# Fitting an antibody to a bacterial zinc-binding protein

Our target is a zinc-binding protein from the bacterial candidate phyla, or possibly one domain of it.

Here is its sequence: MYQDKTLKCRDCGQDFTWTAGEQDFFAQKGFDKPPIRCHDCRKKKKSQHQTPQDKPTGELFEITCSSCGKKSEVDFKPRGQDEILCSNCFAAKHG

Our binder is an antibody Fv, starting from these chains: VH: QVQLVQSGAEVKKTGSSVKVSCKASGYEDPIESVHWVRQAPGQALEWMGHFWIETDIKKYNDKFKGRVTLTVDRSMSTAYMELSSLRSEDTAMYYCKTSDPDNDYWGQGTMVTVSS VL: DIVMTQSPDSLAVSLGERATINCKSSQSLLDDYDGEDALTWYQQKPGQPPKLLIYWASNRSSGVPDRFSGSGSGTDFTLTISSLQAEDVAVYYCQNTGENQYTFGQGTKVEIK

Predicted starting complex, target first:
Amino acid sequence: MYQDKTLKCRDCGQDFTWTAGEQDFFAQKGFDKPPIRCHDCRKKKKSQHQTPQDKPTGELFEITCSSCGKKSEVDFKPRGQDEILCSNCFAAKHG
Amino acid sequence: QVQLVQSGAEVKKTGSSVKVSCKASGYEDPIESVHWVRQAPGQALEWMGHFWIETDIKKYNDKFKGRVTLTVDRSMSTAYMELSSLRSEDTAMYYCKTSDPDNDYWGQGTMVTVSS
Amino acid sequence: DIVMTQSPDSLAVSLGERATINCKSSQSLLDDYDGEDALTWYQQKPGQPPKLLIYWASNRSSGVPDRFSGSGSGTDFTLTISSLQAEDVAVYYCQNTGENQYTFGQGTKVEIK
């Protein structure tokens, strides 16, 4: 159906691949335009928006999994609007 | 370079249907998606629907309550928008649009006039 | 549905001066894939179909002069024409281009003072 496309990253100028699977994901989400950043620059942007956390003190924080909706615990303090996955859903998504 | 050529102006009676065609030419790959947008005289743009042809996903503006049907003939590189149960308020210029990553390509528009 | 509200409805600006158009959405347009806002700006000159100017809130389409820029995030967005030219007389529309009901703003007419 879709074929991989080569796009140009707006941050670094390098070519990157917009895979057929990603195109299908964009269509299902209903997005009108392709991604504008390669994976590396997207990761850099996410890092710049995160405040570094102090080292964990062993404290656990309750979260509601954005995928399955179940309550779980994490060892970092959530920053509000981020999507947070439980360990099972995270492993399934990132394999 | 992609060009979208739409069918000609139409005059219709209330209660009937109109089917506007949008033919793509001047491209290396098939059309992957098409949007339909209308504009009543002197009014704002109004989104009608979007057809992701490659995945057969369609989304419609709920305002139209199922009166819009989007189809495609891939062999003719032609998309169609059919609007049924026409009302005088449906008098408008109808546009098709397709996209590549950095650009949109619009048809010239099809004027549809609905009278009783 | 997401409501898109532009201000002003019309704007008269002298040649070479800055024109500023605001667009507010009733809900955040921030997308979590790139951390970008799904907000698109179009220009429509009389008798013509719309022309894409800006997508993902701040990214100029190919061939759009650099005097056009988009800014803002969340629910508040701005299109700026840094030095208005005669050919910029048009109606400008913002549009939600995210997941649901791709609503246009009502439009802002830009004229030469």

The site centers on a target helix containing E22 to K29 and the loop from G30 to R37. Beside them lie the N-terminus and a helix carrying R42, K45 and K46. We number each chain sequentially, without an antibody numbering scheme.

Every structure and binding effect here is computed, and none is measured. Each trial mutates the best design so far, which we call the baseline.

## 1. Heavy D102W + light N59R

Heavy D102, in CDR-H3, grazes target K33, while light N59, in CDR-L2, rests against target I36. Predicted binding with this pair worsens sharply, and no reliable pose emerges. The tryptophan may be too bulky, or the arginine may be repelled by target R10 and R37. We cannot separate the two, and we keep neither.

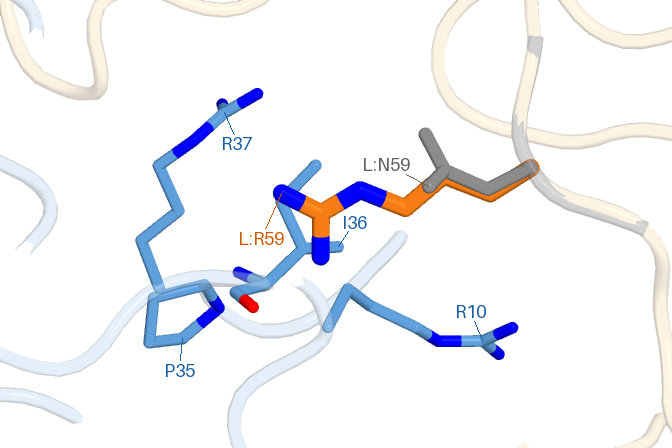
Light N59R is overlaid on the earlier pose near target R10, I36 and R37, with the old side chain gray, the new one orange and target residues blue. Throughout, dashed lines are the polar contacts of just the one model drawn; the text follows the consensus of the predictions, so the two can differ.

## 2. Light Y55R + light R60Y

Light Y55, a framework residue, lies against target K33, and light R60 has no steady partner. This variant's predicted affinity is lower than the baseline's. Its placement is uncertain, so we have no new contacts to read. Replacing an aromatic ring with a positive charge beside a lysine is a plausible cause. We keep the starting design.

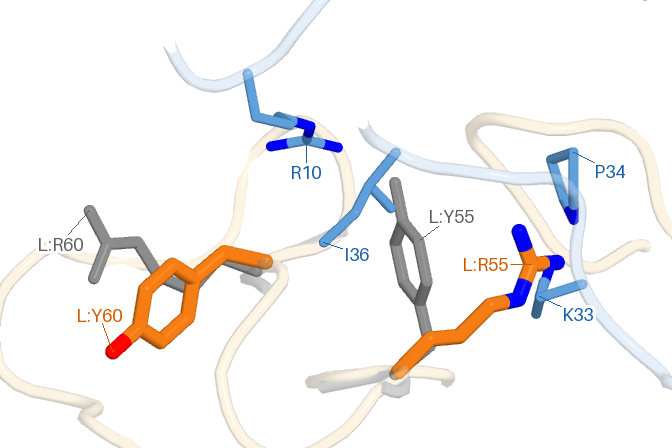
Light Y55R + light R60Y are overlaid on the earlier pose near target R10, K33, P34 and I36.

## 3. Heavy I57V + light E99R

Heavy I57 leans on target Q28. Light E99 touches target F31 and forms a salt bridge with target K29. Set against the baseline, the variant comes out behind in modelled affinity, again without a dependable pose. Reversing the charge probably turns attraction to K29 into repulsion, though the shorter valine could also cost contact. Both are dropped.

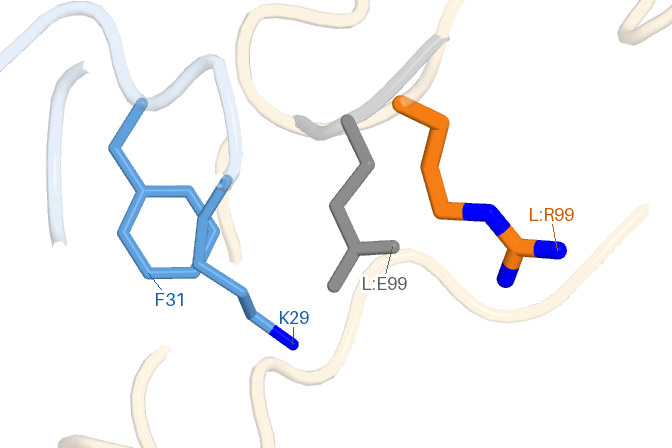
Light E99R is overlaid on the earlier pose beside target K29 and F31.

## 4. Light T97K

Light T97, in CDR-L3, only brushes target G30 and F31. The prediction classes this mutation as affinity-enhancing.

The lysine reaches target D32, lying against it and forming a salt bridge. The pose shifts: heavy W52 gains contact with target F31 and D32, while heavy H35 loses its hydrogen bond to D32 and light E99 stops packing against target K29. The likely benefit is a second positive partner for D32, which already pairs with heavy K97 but also has the negative heavy D104 nearby. Light T97K joins the baseline.

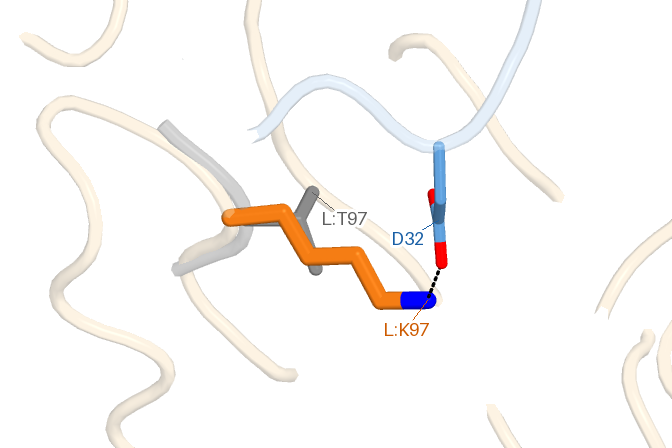
Light T97K is shown beside target D32, with the old binder overlaid on the new pose.

## 5. Heavy P101H + light E36D

Heavy P101 sits against target P34. Light E36 touches target I36 and makes salt bridges to R37 and K45. With these mutations, predicted binding holds.

The histidine still meets P34. The shorter aspartate gives up I36 but keeps both bridges, and light Y33 picks up target R42. Preserving the negative charge may be what matters at light position 36. The baseline stays.

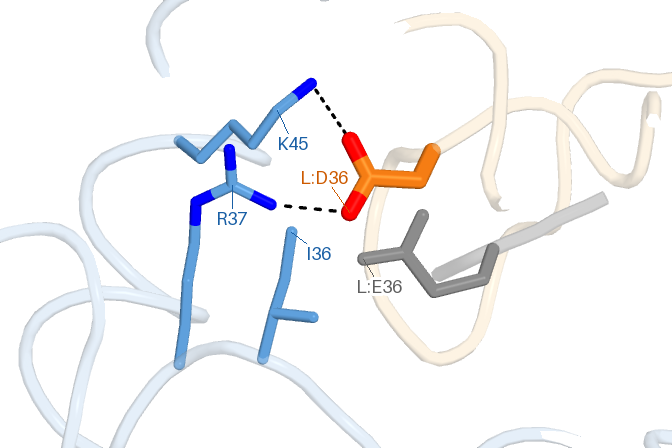
Light E36D is shown with target I36, R37 and K45.

## 6. Heavy E32W + heavy T55W

In the baseline, both heavy residues touch target Y2. The variant's computed affinity is lower.

Yet both tryptophans find many partners. Heavy W32 contacts target Y2, W18 and D32, with a backbone hydrogen bond to Y2. Heavy W55 covers target Y2, Q23, D24 and A27 and hydrogen-bonds to D24. But the pose shifts, and although the light chain gains contacts at target P35 and R42, heavy E54 loses its bond to the target M1 backbone and light N59 leaves I36. Making room for two large rings may cost more than they supply. We keep neither.

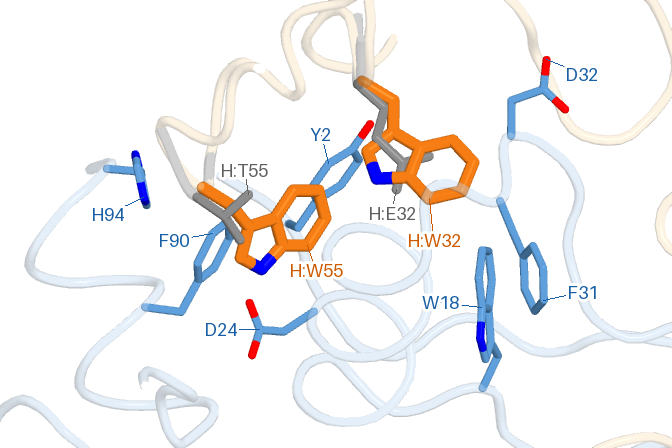
Heavy T55W + heavy E32W are shown near target Y2, W18, D24 and D32, with the old binder overlaid on the new pose.

## 7. Heavy W52F + light N59I

Heavy W52, in CDR-H2, covers target A27, G30, F31 and D32. Light N59 now touches target I36 and hydrogen-bonds to R10. In predicted affinity, this variant comes out ahead of the baseline.

Phenylalanine keeps all four partners, and isoleucine lies against I36 and R10. Heavy K59 gains a hydrogen bond to the target Q28 backbone, and light Y102 moves its bond from the backbone of target G30 to that of K29. Light K97 packs less against D32 but keeps its salt bridge. A smaller ring may seat better, and isoleucine suits a nonpolar neighbor like I36. Neither is tested alone, and both go forward.

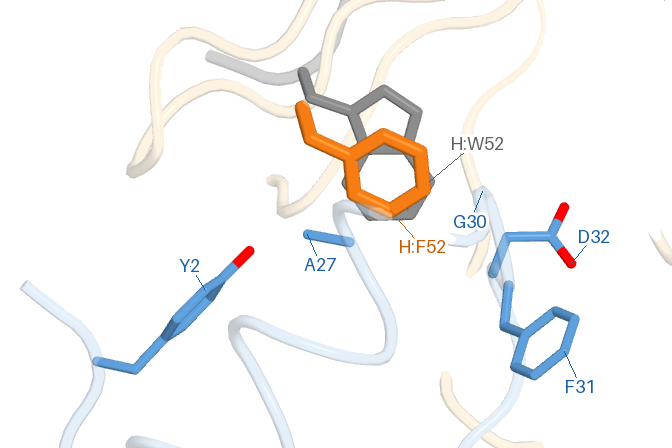
Heavy W52F is shown with target A27, G30, F31 and D32.

## 8. Light W56R

Light W56 rests on target F31 and K33 and hydrogen-bonds to the P34 backbone. This mutation is predicted to be affinity-neutral.

Arginine loses F31, but it touches K33 and I36 and bonds to the backbones of both K33 and P34. The added polar contact may offset the lost aromatic packing, so a positive charge near K33 is not always costly. We keep the tryptophan.

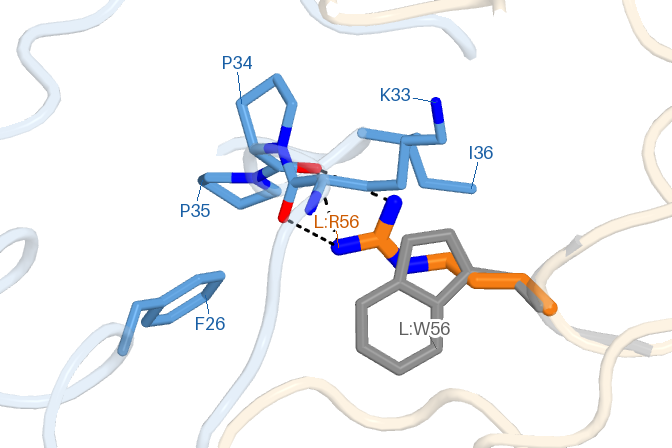
Light W56R is shown near target K33, P34 and I36, with the old binder overlaid on the new pose.

## 9. Light G35E + light A38L

In CDR-L1, light G35 makes a backbone hydrogen bond to target K45, and light A38 just reaches target F31. Modelled binding with this pair worsens greatly, and no pose can be trusted.

Charge offers no easy explanation, since glutamate should suit this basic helix. Leucine might crowd the loop near F31, but that is a guess. Both mutations are dropped.

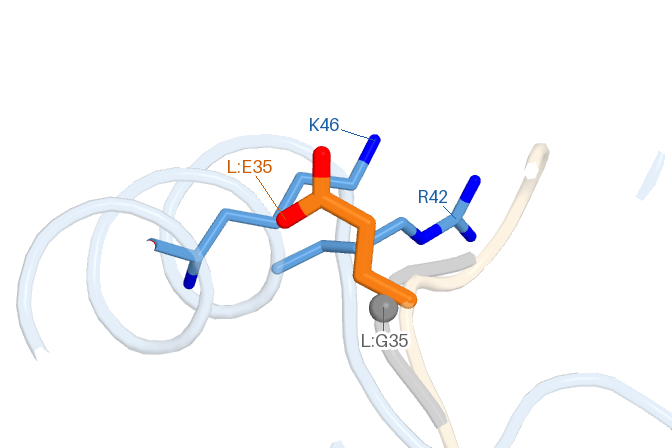
Light G35E is overlaid on the earlier pose near target R42 and K46.

## 10. Heavy P101Q

We return to heavy P101, which lies against target P34. This variant's predicted affinity falls below the baseline's.

Glutamine keeps that contact. Elsewhere, heavy F52 loses target D32 and light Y102 gains target G30. Histidine was tolerated here in trial 5, so proline does not look essential, and the contacts do not clearly explain the drop. Proline stays.

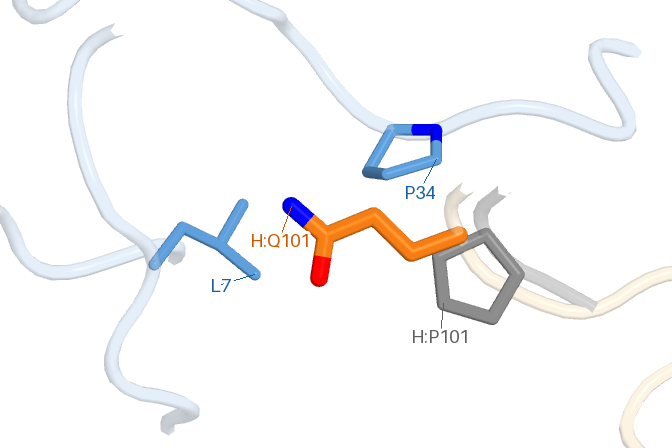
Heavy P101Q is shown with target L7 and P34.

## 11. Heavy T55S + light D34L

Heavy T55 touches target Y2. Light D34 sits at the fringe of target F26, F31, R42 and K46. Compared with the baseline, the variant comes out ahead in computed affinity.

Serine hydrogen-bonds to both Y2 and D24 on the target. Leucine settles against F26, F31 and R42, while light Y33 gives up F26 and light Y102 gains G30. A nonpolar side chain probably suits two phenylalanines better than a carboxylate does, and a small hydroxyl can make bonds without crowding. We cannot divide the credit, and both enter the baseline.

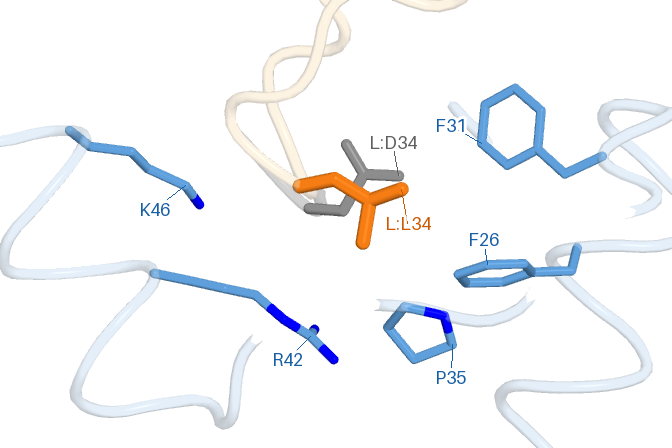
Light D34L is shown among target F26, F31, P35, R42 and K46.

## 12. Heavy P101G + light G35Q

Heavy P101 contacts target P34, and light G35 has its backbone bond to target K45. The prediction puts this pair in the affinity-neutral class.

Glycine gives up P34 and makes a backbone bond to target K33, while heavy D100 loses its own. Glutamine keeps the K45 bond and lies along target R42, K45 and K46. Light D32 gains a salt bridge to K46, but both it and light Y33 lose backbone bonds to that residue. These exchanges seem to cancel, and the baseline is unchanged.

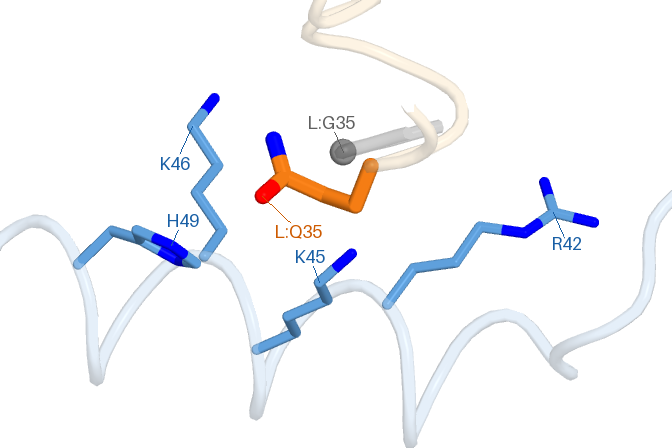
Light G35Q is shown beside target R42, K45, K46 and H49.

## 13. Light G35Y + light Y102W

Light G35 again starts with its bond to target K45. Light Y102 touches target G30 and bonds to the K29 backbone. Predicted binding with these mutations holds steady.

The new tyrosine keeps the K45 bond, lies against K45 and K46, and hydrogen-bonds to K46, but light D32 and Y33 again lose their backbone bonds there. The tryptophan trades K29 and G30 for target D32, where light K97 gains packing and heavy S99 loses it. New contacts appear simply to replace old ones, so we adopt neither mutation.

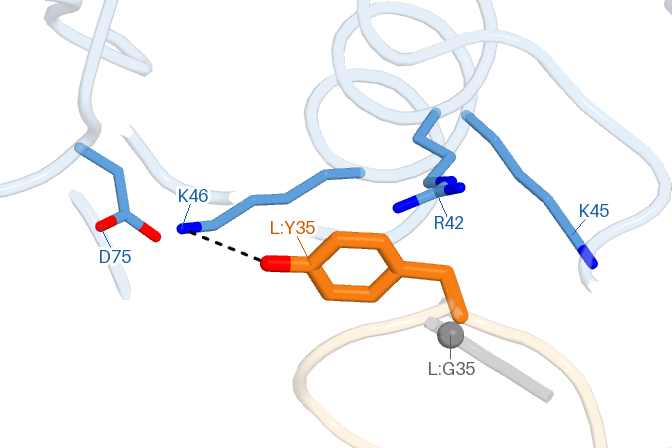
Light G35Y is shown near target R42, K45 and K46.

## 14. Light G35Q

Now we change only light G35, the backbone partner of target K45. The variant's modelled affinity is similar to the baseline's.

Glutamine reproduces its trial 12 contacts, with the same trade of two backbone bonds for a salt bridge at target K46. Light Y33 also reaches target H39. Position 35 seems to have room for a side chain without profiting from it, so bulk there is unlikely to explain trial 9 on its own. Glycine stays.

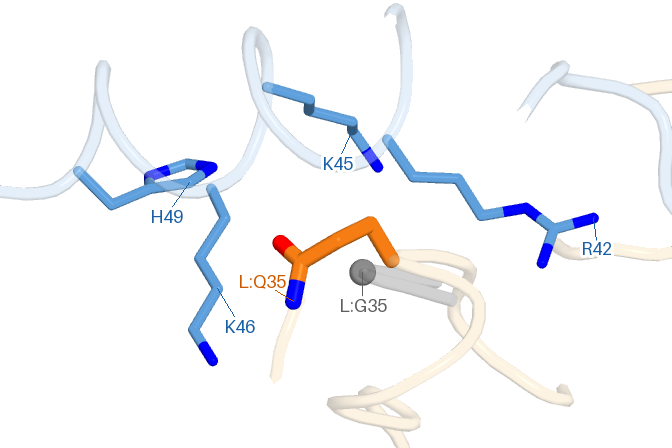
The single mutation light G35Q is shown with target R42, K45, K46 and H49.

## 15. Heavy F52Y + light Y102F

Here one ring gains a hydroxyl and another loses one. Heavy F52 covers target A27, G30, F31 and D32, while light Y102 touches G30 and bonds to the K29 backbone. Against the baseline, predicted affinity comes out even.

Heavy Y52 still packs against A27 and G30, and now hydrogen-bonds to the backbones of G30, F31 and D32. Light F102 keeps G30 but loses the K29 bond. Gains and losses may balance, and we retain the baseline.

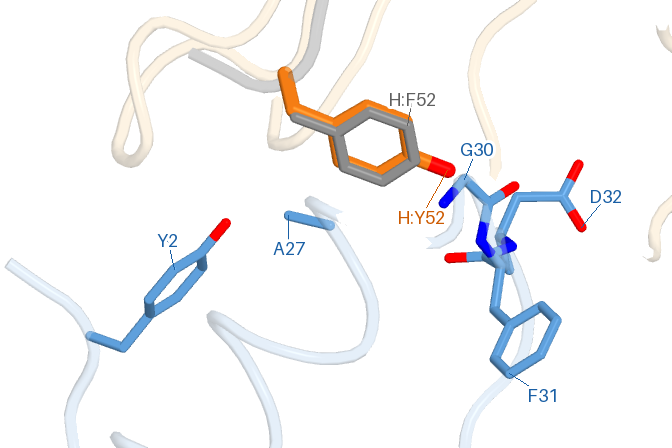
Heavy F52Y is shown with target A27, G30, F31 and D32.

## What this target wants

The best design comes from trial 11 and carries heavy W52F + heavy T55S + light D34L + light N59I + light T97K. It is predicted to bind far better than the starting design, with a confidently modelled interface.

Here are its chains: VH: QVQLVQSGAEVKKTGSSVKVSCKASGYEDPIESVHWVRQAPGQALEWMGHFFIESDIKKYNDKFKGRVTLTVDRSMSTAYMELSSLRSEDTAMYYCKTSDPDNDYWGQGTMVTVSS VL: DIVMTQSPDSLAVSLGERATINCKSSQSLLDDYLGEDALTWYQQKPGQPPKLLIYWASIRSSGVPDRFSGSGSGTDFTLTISSLQAEDVAVYYCQNKGENQYTFGQGTKVEIK

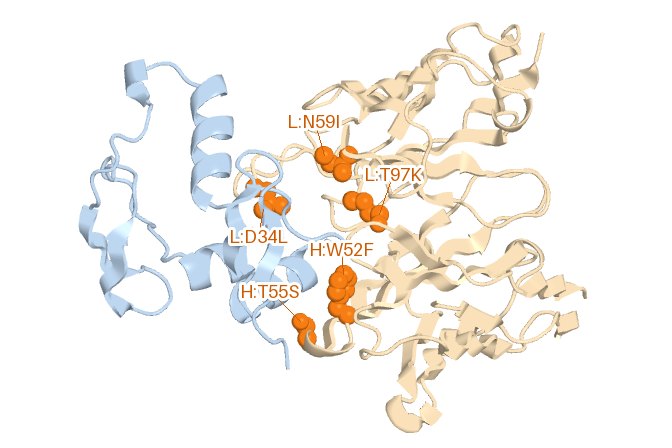
The final complex is shown with the target pale blue, the binder pale orange and the side chains that differ from the start as orange spheres.

The predictions favor matching the charges along the target's central loop. Target D32 takes lysines at position 97 of both chains, and light T97K is the only gain we can assign to one mutation. Target K33 pairs with heavy D104 and the CDR-H3 backbone, while target R37 pairs with an acid at light position 36.

Around these charges, the predictions favor closely fitting nonpolar groups: an aromatic ring at heavy 52 over target A27 to D32, leucine at light 34 against F26 and F31, and isoleucine at light 59 against I36. A small hydroxyl at heavy 55 suits target Y2 and D24. Glycine at light 35 is enough to keep the backbone bond to target K45.

They disfavor glutamine at heavy 101 and paired tryptophans at heavy 32 and 55. Arginines at light 55, 59 and 99, all near basic target residues, also appear in poorer designs, as does light G35E + light A38L, though none of these mutations is tested alone. Throughout, extra contacts bring little predicted benefit when they displace existing ones.